# Mutating a minibinder against a Methylobacterium histidine kinase

The target was a histidine kinase from Methylobacterium, possibly a single domain of it: MAGPMPSASPIYVVDDDPAILRSTRFLFESEGHRIVTFASGPELLSVFPGPCPRCVLLDQVMPGMEGLEVCRRLRDLDDRVPVVLITGHPSPRIRMRAREAGVPLIDKPLAFAAVVGLLAAGRIAPEPVARPAETL

The starting minibinder was: GFTPEEEARVADMVARLRDIFHTIRTAGGGERNRAIREFIELFNQLFDFAEAAGATDAELADIRRRILN

This is the structural model for those sequences.
Amino acid sequence: MAGPMPSASPIYVVDDDPAILRSTRFLFESEGHRIVTFASGPELLSVFPGPCPRCVLLDQVMPGMEGLEVCRRLRDLDDRVPVVLITGHPSPRIRMRAREAGVPLIDKPLAFAAVVGLLAAGRIAPEPVARPAETL
Amino acid sequence: GFTPEEEARVADMVARLRDIFHTIRTAGGGERNRAIREFIELFNQLFDFAEAAGATDAELADIRRRILN
Repeated sequence: MAGPMPSASPIYVVDDDPAILRSTRFLFESEGHRIVTFASGPELLSVFPGPCPRCVLLDQVMPGMEGLEVCRRLRDLDDRVPVVLITGHPSPRIRMRAREAGVPLIDKPLAFAAVVGLLAAGRIAPEPVARPAETL
Repeated sequence: GFTPEEEARVADMVARLRDIFHTIRTAGGGERNRAIREFIELFNQLFDFAEAAGATDAELADIRRRILN
């Protein structure tokens, strides 16, 4: 680990809906969080390798590349990046797939409150370098 | 710029959003969650209205600032 995890690392938000990006940015920024938004999975993936965000809020249902595929590809590029999957239309299938991938799933209207709570509790953070085997 | 009717509607939605935002910052549990849903709906209605009315980027930024203050 190259020093402490700064709280100023941005939250990345990936959603193809500009209204969601607009409202999410406002709410998170009002709590002092720095936000970077992406309109698609490929757009997000193009900035990796790069600085590790505090977490990625990732819409599941997007044209072209769904959120779980984005998550899989992101883990290949940097397996320490925390990902939270978001859906406006939860279903048993989506819940099962998220569980199988080990990705927390949050319903869209509640994502802001849930993520703020998880960050405050230390439940979302990049893992320290050189720690995966040691944290077992 | 907004017509007087458009500005009155914007001002009304901003005032309502400021009230809801206060609730988001002060309430907990279910009340907070309901306020977040309400905020998102009205926020998007306001910005959709403002964009349809021809708001510039500067005017949209001013609306965001008015909600925070």

Every structure and outcome described here came from a model's prediction, not from an experiment.

Round 1. The predicted verdict on F21E, in the binder's first helix, with R37I, in its second, was greatly reduced binding. Binder Phe21 had rested against target Phe26 and Ser30, and binder Arg37 against target Pro109. The variant could not be placed reliably on the target. A charge beside an aromatic ring or a shorter reach toward the proline could have been responsible.

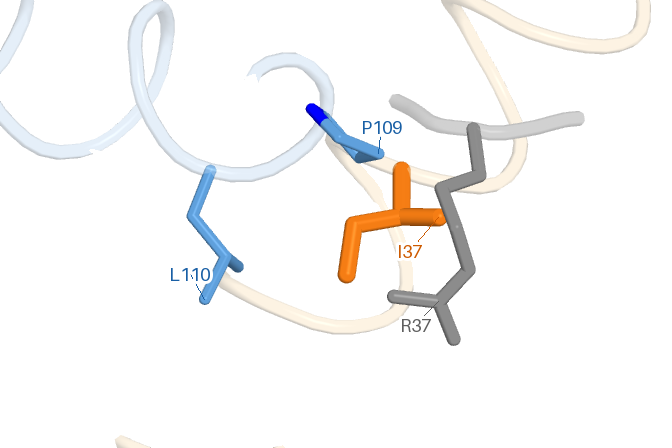
R37I beside target Pro109 and Leu110, with the old side chain gray, the new one orange and target residues blue. Each close-up shows one of several predicted models, with close polar atoms joined by dashes; the text counts only contacts that most of the models share.

Round 2. When D62E was introduced into the third helix, predicted binding stayed about the same. Neither aspartate nor glutamate made lasting contact with the target, so lengthening the acid probably mattered little. The starting design remained the parent sequence.

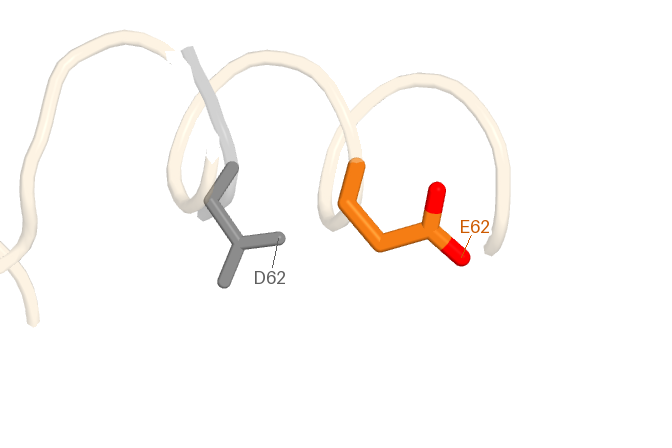
D62E, with no target residue near enough to draw.

Round 3. Adding F47M to the second helix made predicted binding tighter. Both side chains lay against target Arg22, so the contacts alone did not explain the gain. Flexible methionine may have fitted the arginine's long stem better than a rigid ring. F47M joined the parent sequence.

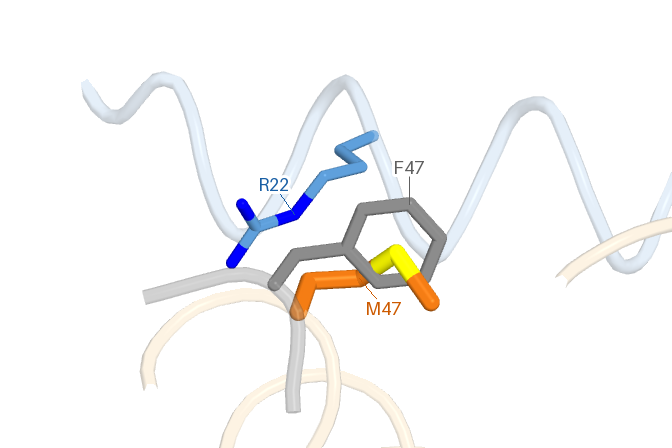
F47M beside target Arg22.

Round 4. The variant with F43R and M47I, both in the second helix, lost much of its predicted affinity. Binder Phe43 had spanned target Arg22, Ser23 and Phe26, while binder Met47 had touched Arg22. No dependable complex emerged. The new arginine may have repelled the target's, or branched isoleucine may have fitted poorly, and neither was kept.

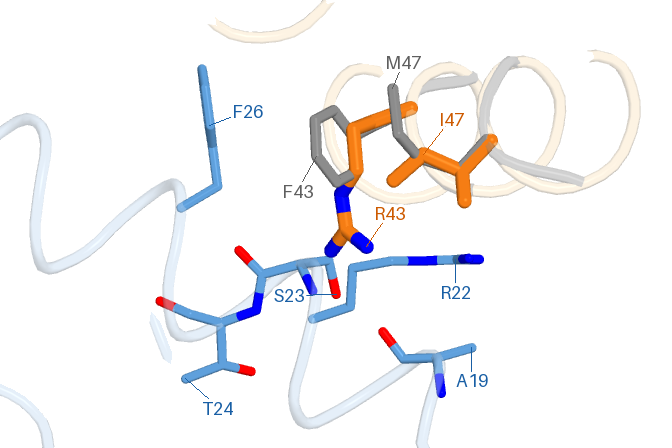
F43R and M47I laid onto the parent's pose, near target Arg22, Ser23 and Phe26.

Round 5. Under R32Y in the second helix and I67D in the third, computed affinity fell sharply. Binder Arg32 had only grazed target Glu31 and Val116, whereas binder Ile67 had pressed on target Phe26. The variant had no convincing placement and was dropped. Putting an acid against that ring seemed the likelier cause, though neither mutation was tested alone.

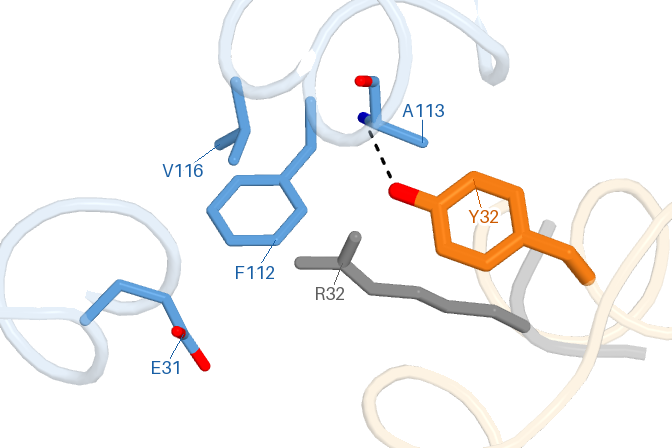
R32Y near target Glu31, Phe112, Ala113 and Val116.

Round 6. For R32D with N44D, both in the second helix, the predicted verdict was much weaker binding. Binder Arg32 had been peripheral, but binder Asn44 had touched target Ala19 and hydrogen-bonded to target Arg22. The variant's position was uncertain, and it was discarded. Aspartate lacks the amide's hydrogen-bond donor and is costly to bury, which may have contributed.

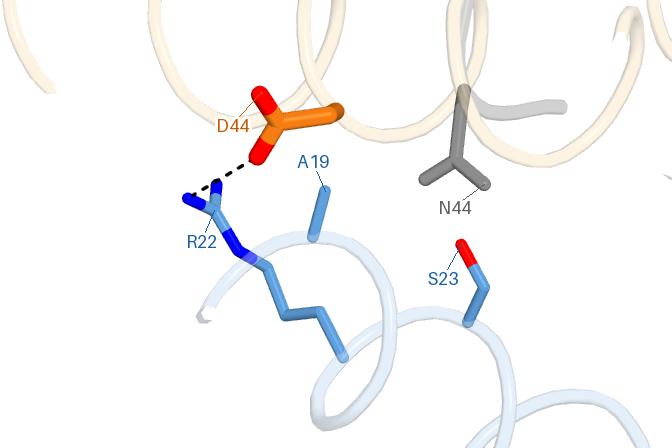
N44D near target Ala19, Arg22 and Ser23.

Round 7. When I36L entered the second helix and R64K the third, modelled binding improved. Binder Ile36 had sat against target Phe112 and Ala113, while leucine only brushed target Leu27 and Ala113. Binder Lys64 kept the arginine's contact with target Phe26. These contacts offered no clear reason for the gain, and both mutations passed into the parent sequence.

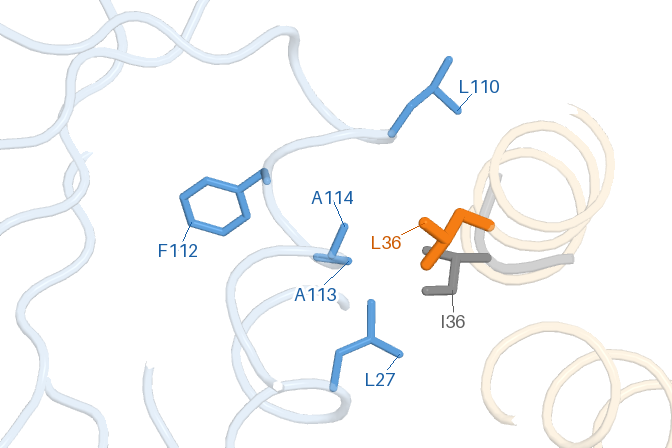
I36L among target Leu27, Leu110, Phe112 and Ala113.

Round 8. Adding R25H to the first helix and F43D to the second made predicted binding far weaker. Binder Arg25 had formed a salt bridge with target Glu31, and binder Phe43 had covered target Arg22, Ser23 and Phe26. The variant found no reliable fit and was set aside. Short, mostly neutral histidine probably could not hold the bridge, nor aspartate replace the ring's broad surface.

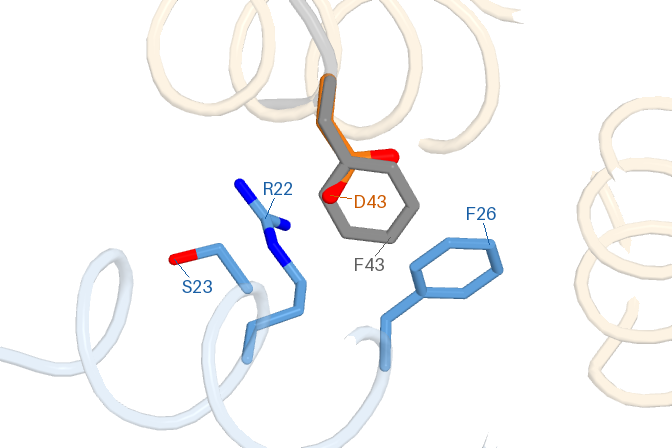
F43D laid onto the parent's pose, beside target Arg22, Ser23 and Phe26.

Round 9. The variant with L36I and F39L, both in the second helix, lost predicted affinity. The restored binder Ile36 again met target Phe112 and Ala113, and binder Leu39 kept the phenylalanine's partners, target Phe26 and Leu27. Either the reversion or the smaller side chain at 39 could have explained the loss. The parent sequence stood.

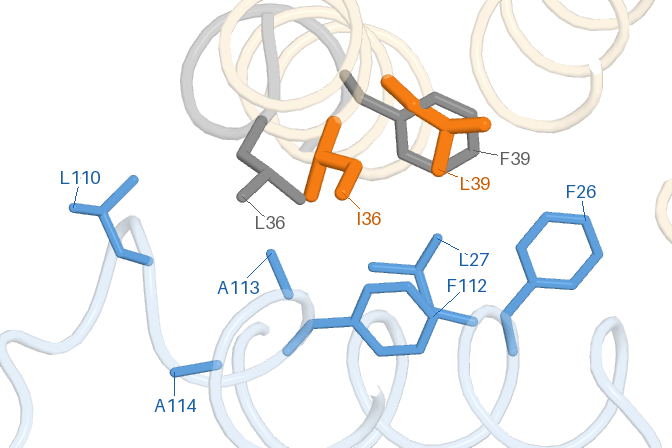
L36I and F39L near target Phe26, Leu27, Phe112 and Ala113.

Round 10. Under F21Q in the first helix and R65Y in the third, computed affinity held steady. Binder Gln21 gave up the ring's contacts with target Leu27 and Ser30, and position 65 had no lasting partner before or after. Binder Leu36 gained target Pro109 and Ala111, while binder Asn33 left target Leu110. Phe21 thus appeared replaceable, unless these shifts compensated for its loss. Neither mutation was kept.

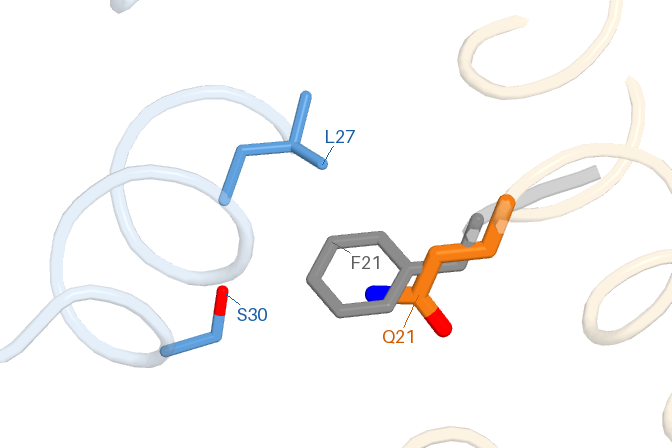
F21Q near target Leu27 and Ser30.

Round 11. The predicted verdict on M47E, in the second helix, was greatly reduced binding. Glutamate still lay against target Arg22 and even added a salt bridge, but a backbone hydrogen bond between binder Asn44 and that arginine disappeared. With binder Asp48 and Glu51 already pairing with it, another acid may have crowded the site with negative charge. Met47 stayed.

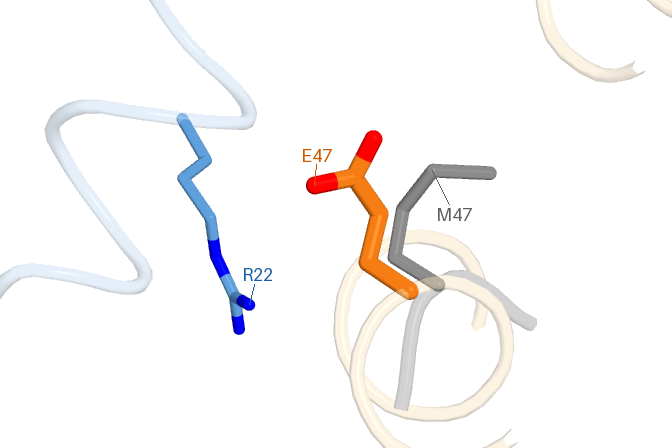
M47E beside target Arg22.

Round 12. When R32Q and N33D were introduced into the second helix, predicted binding improved. Binder Gln32 lightly touched target Ala111, where arginine had lacked a steady partner, and binder position 33 switched from target Leu110 to Pro109. Binder Leu36 also settled onto target Pro109 and Ala111. The pair may have seated the helix better against this loop, and both joined the parent sequence.

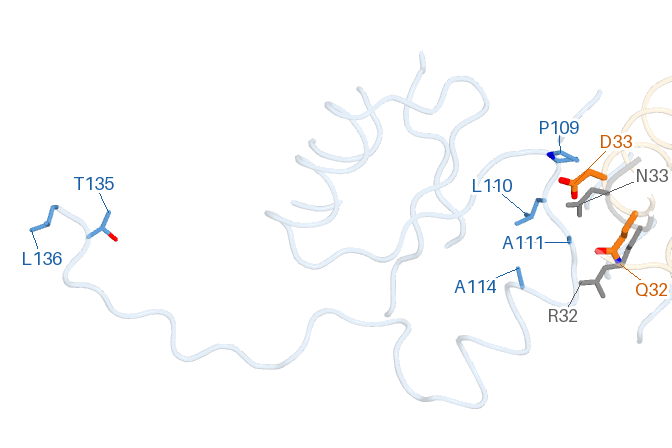
R32Q and N33D near target Pro109, Leu110 and Ala111.

Round 13. Adding F39G to the second helix and L68Q to the third made modelled binding much weaker. Glycine lost the ring's contacts with target Phe26 and Leu27, while glutamine stayed on Phe26 and added a hydrogen bond to target Ser30. Binder Ile40 gained target Leu27, but binder Asp33 and Leu36 left target Pro109. A cavity and a more flexible helix plausibly outweighed the new contacts, and the pair was dropped.

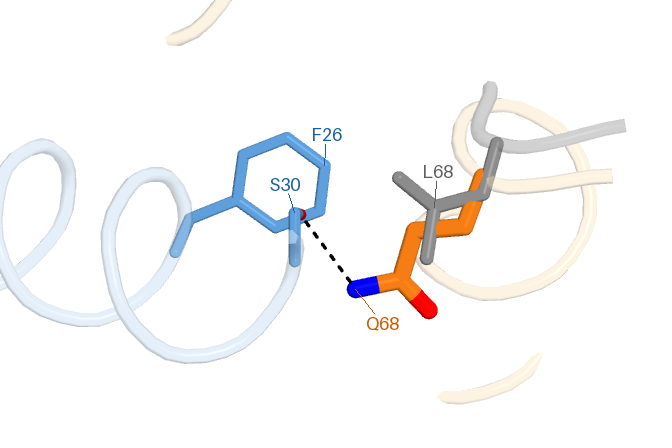
L68Q beside target Phe26 and Ser30.

Round 14. The variant with N44W in the second helix and I67G in the third lost a great deal of predicted affinity. Binder Asn44 had hydrogen-bonded to target Arg22 and the backbone of target Ala19, and binder Ile67 had leaned on target Phe26. No trustworthy arrangement emerged. Tryptophan may have been too bulky for that polar site, and glycine too small to cover the ring. Neither was retained.

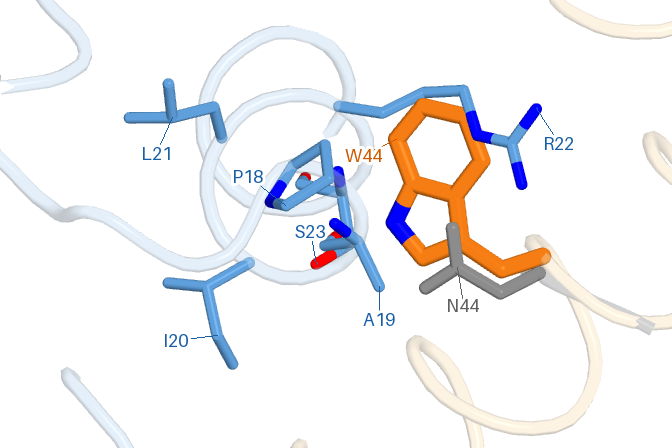
N44W laid onto the parent's pose, near target Ala19, Arg22 and Ser23.

Round 15. Under L68K, at the end of the third helix, computed affinity was essentially unchanged. Lysine preserved the contact with target Phe26 and reached target Ser30, while binder Phe21 also met Phe26. Lysine's hydrocarbon stem probably stood in for leucine. The parent sequence kept Leu68.

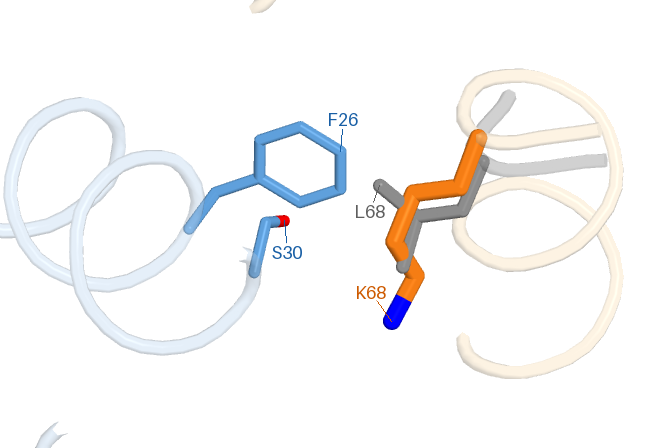
L68K beside target Phe26 and Ser30.

Round 16. The predicted verdict on L36M with F43Y, both in the second helix, was reduced binding. Binder Met36 kept target Pro109 but exchanged target Ala111 for Leu27, while binder Tyr43 retained target Arg22, Ser23 and Phe26. A looser hold on the loop or the cost of burying a hydroxyl could have been responsible, and neither mutation was carried forward.

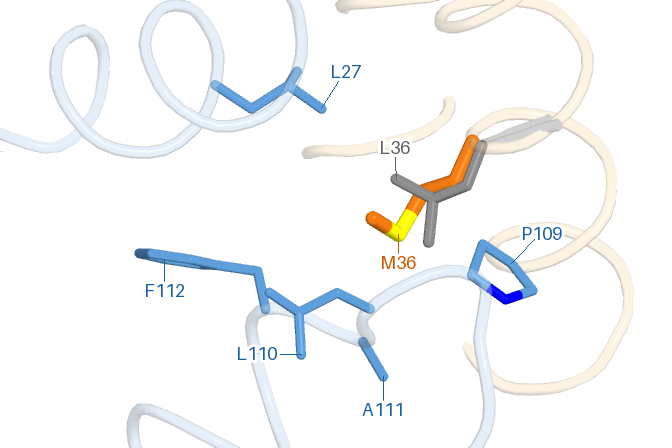
L36M among target Leu27, Pro109 and Ala111.

The best design came from round 12 and carried R32Q, N33D, I36L, F47M and R64K. It had a confidently modelled interface and was predicted to bind far better than the start: GFTPEEEARVADMVARLRDIFHTIRTAGGGEQDRALREFIELFNQLMDFAEAAGATDAELADIKRRILN

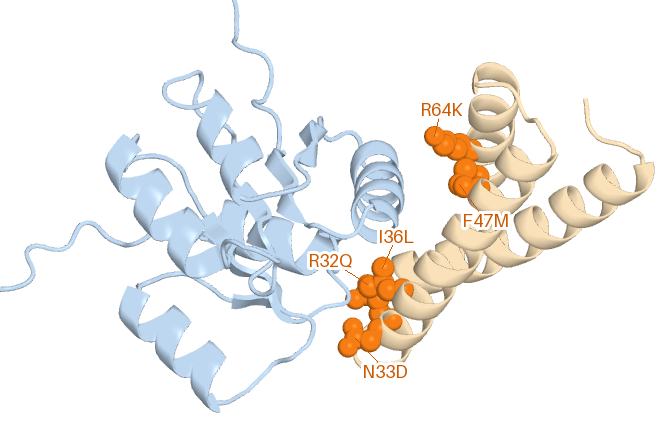
The final complex, with the target pale blue, the binder pale orange and side chains that differ from the start as orange spheres.

Overall, the predictions favored nonpolar cover for the helical surface around target Phe26, supplied by binder Phe39, Phe43 and Ile67 and presumably the stem of Lys64. At the edge, binder position 68 accepted leucine or lysine, and position 21 tolerated glutamine alongside R65Y. Around target Arg22, the favored arrangement was a hydrogen-bonding amide at binder position 44, flexible, uncharged methionine at 47, and acids at 48 and 51. Binder Ile40 rested on target Ser23, and binder Arg25 paired with target Glu31. The target loop from Lys108 to Ala111 was held by binder Asp33, Leu36 and Arg37, although the gains there came from paired mutations.

The clearest thing to avoid was glutamate at binder position 47, even though it formed a salt bridge. The predictions also disfavored variants with a charge at 43 or 67, a smaller side chain at 39, or a replacement for Asn44, but each of those carried a second mutation that could have shared the blame.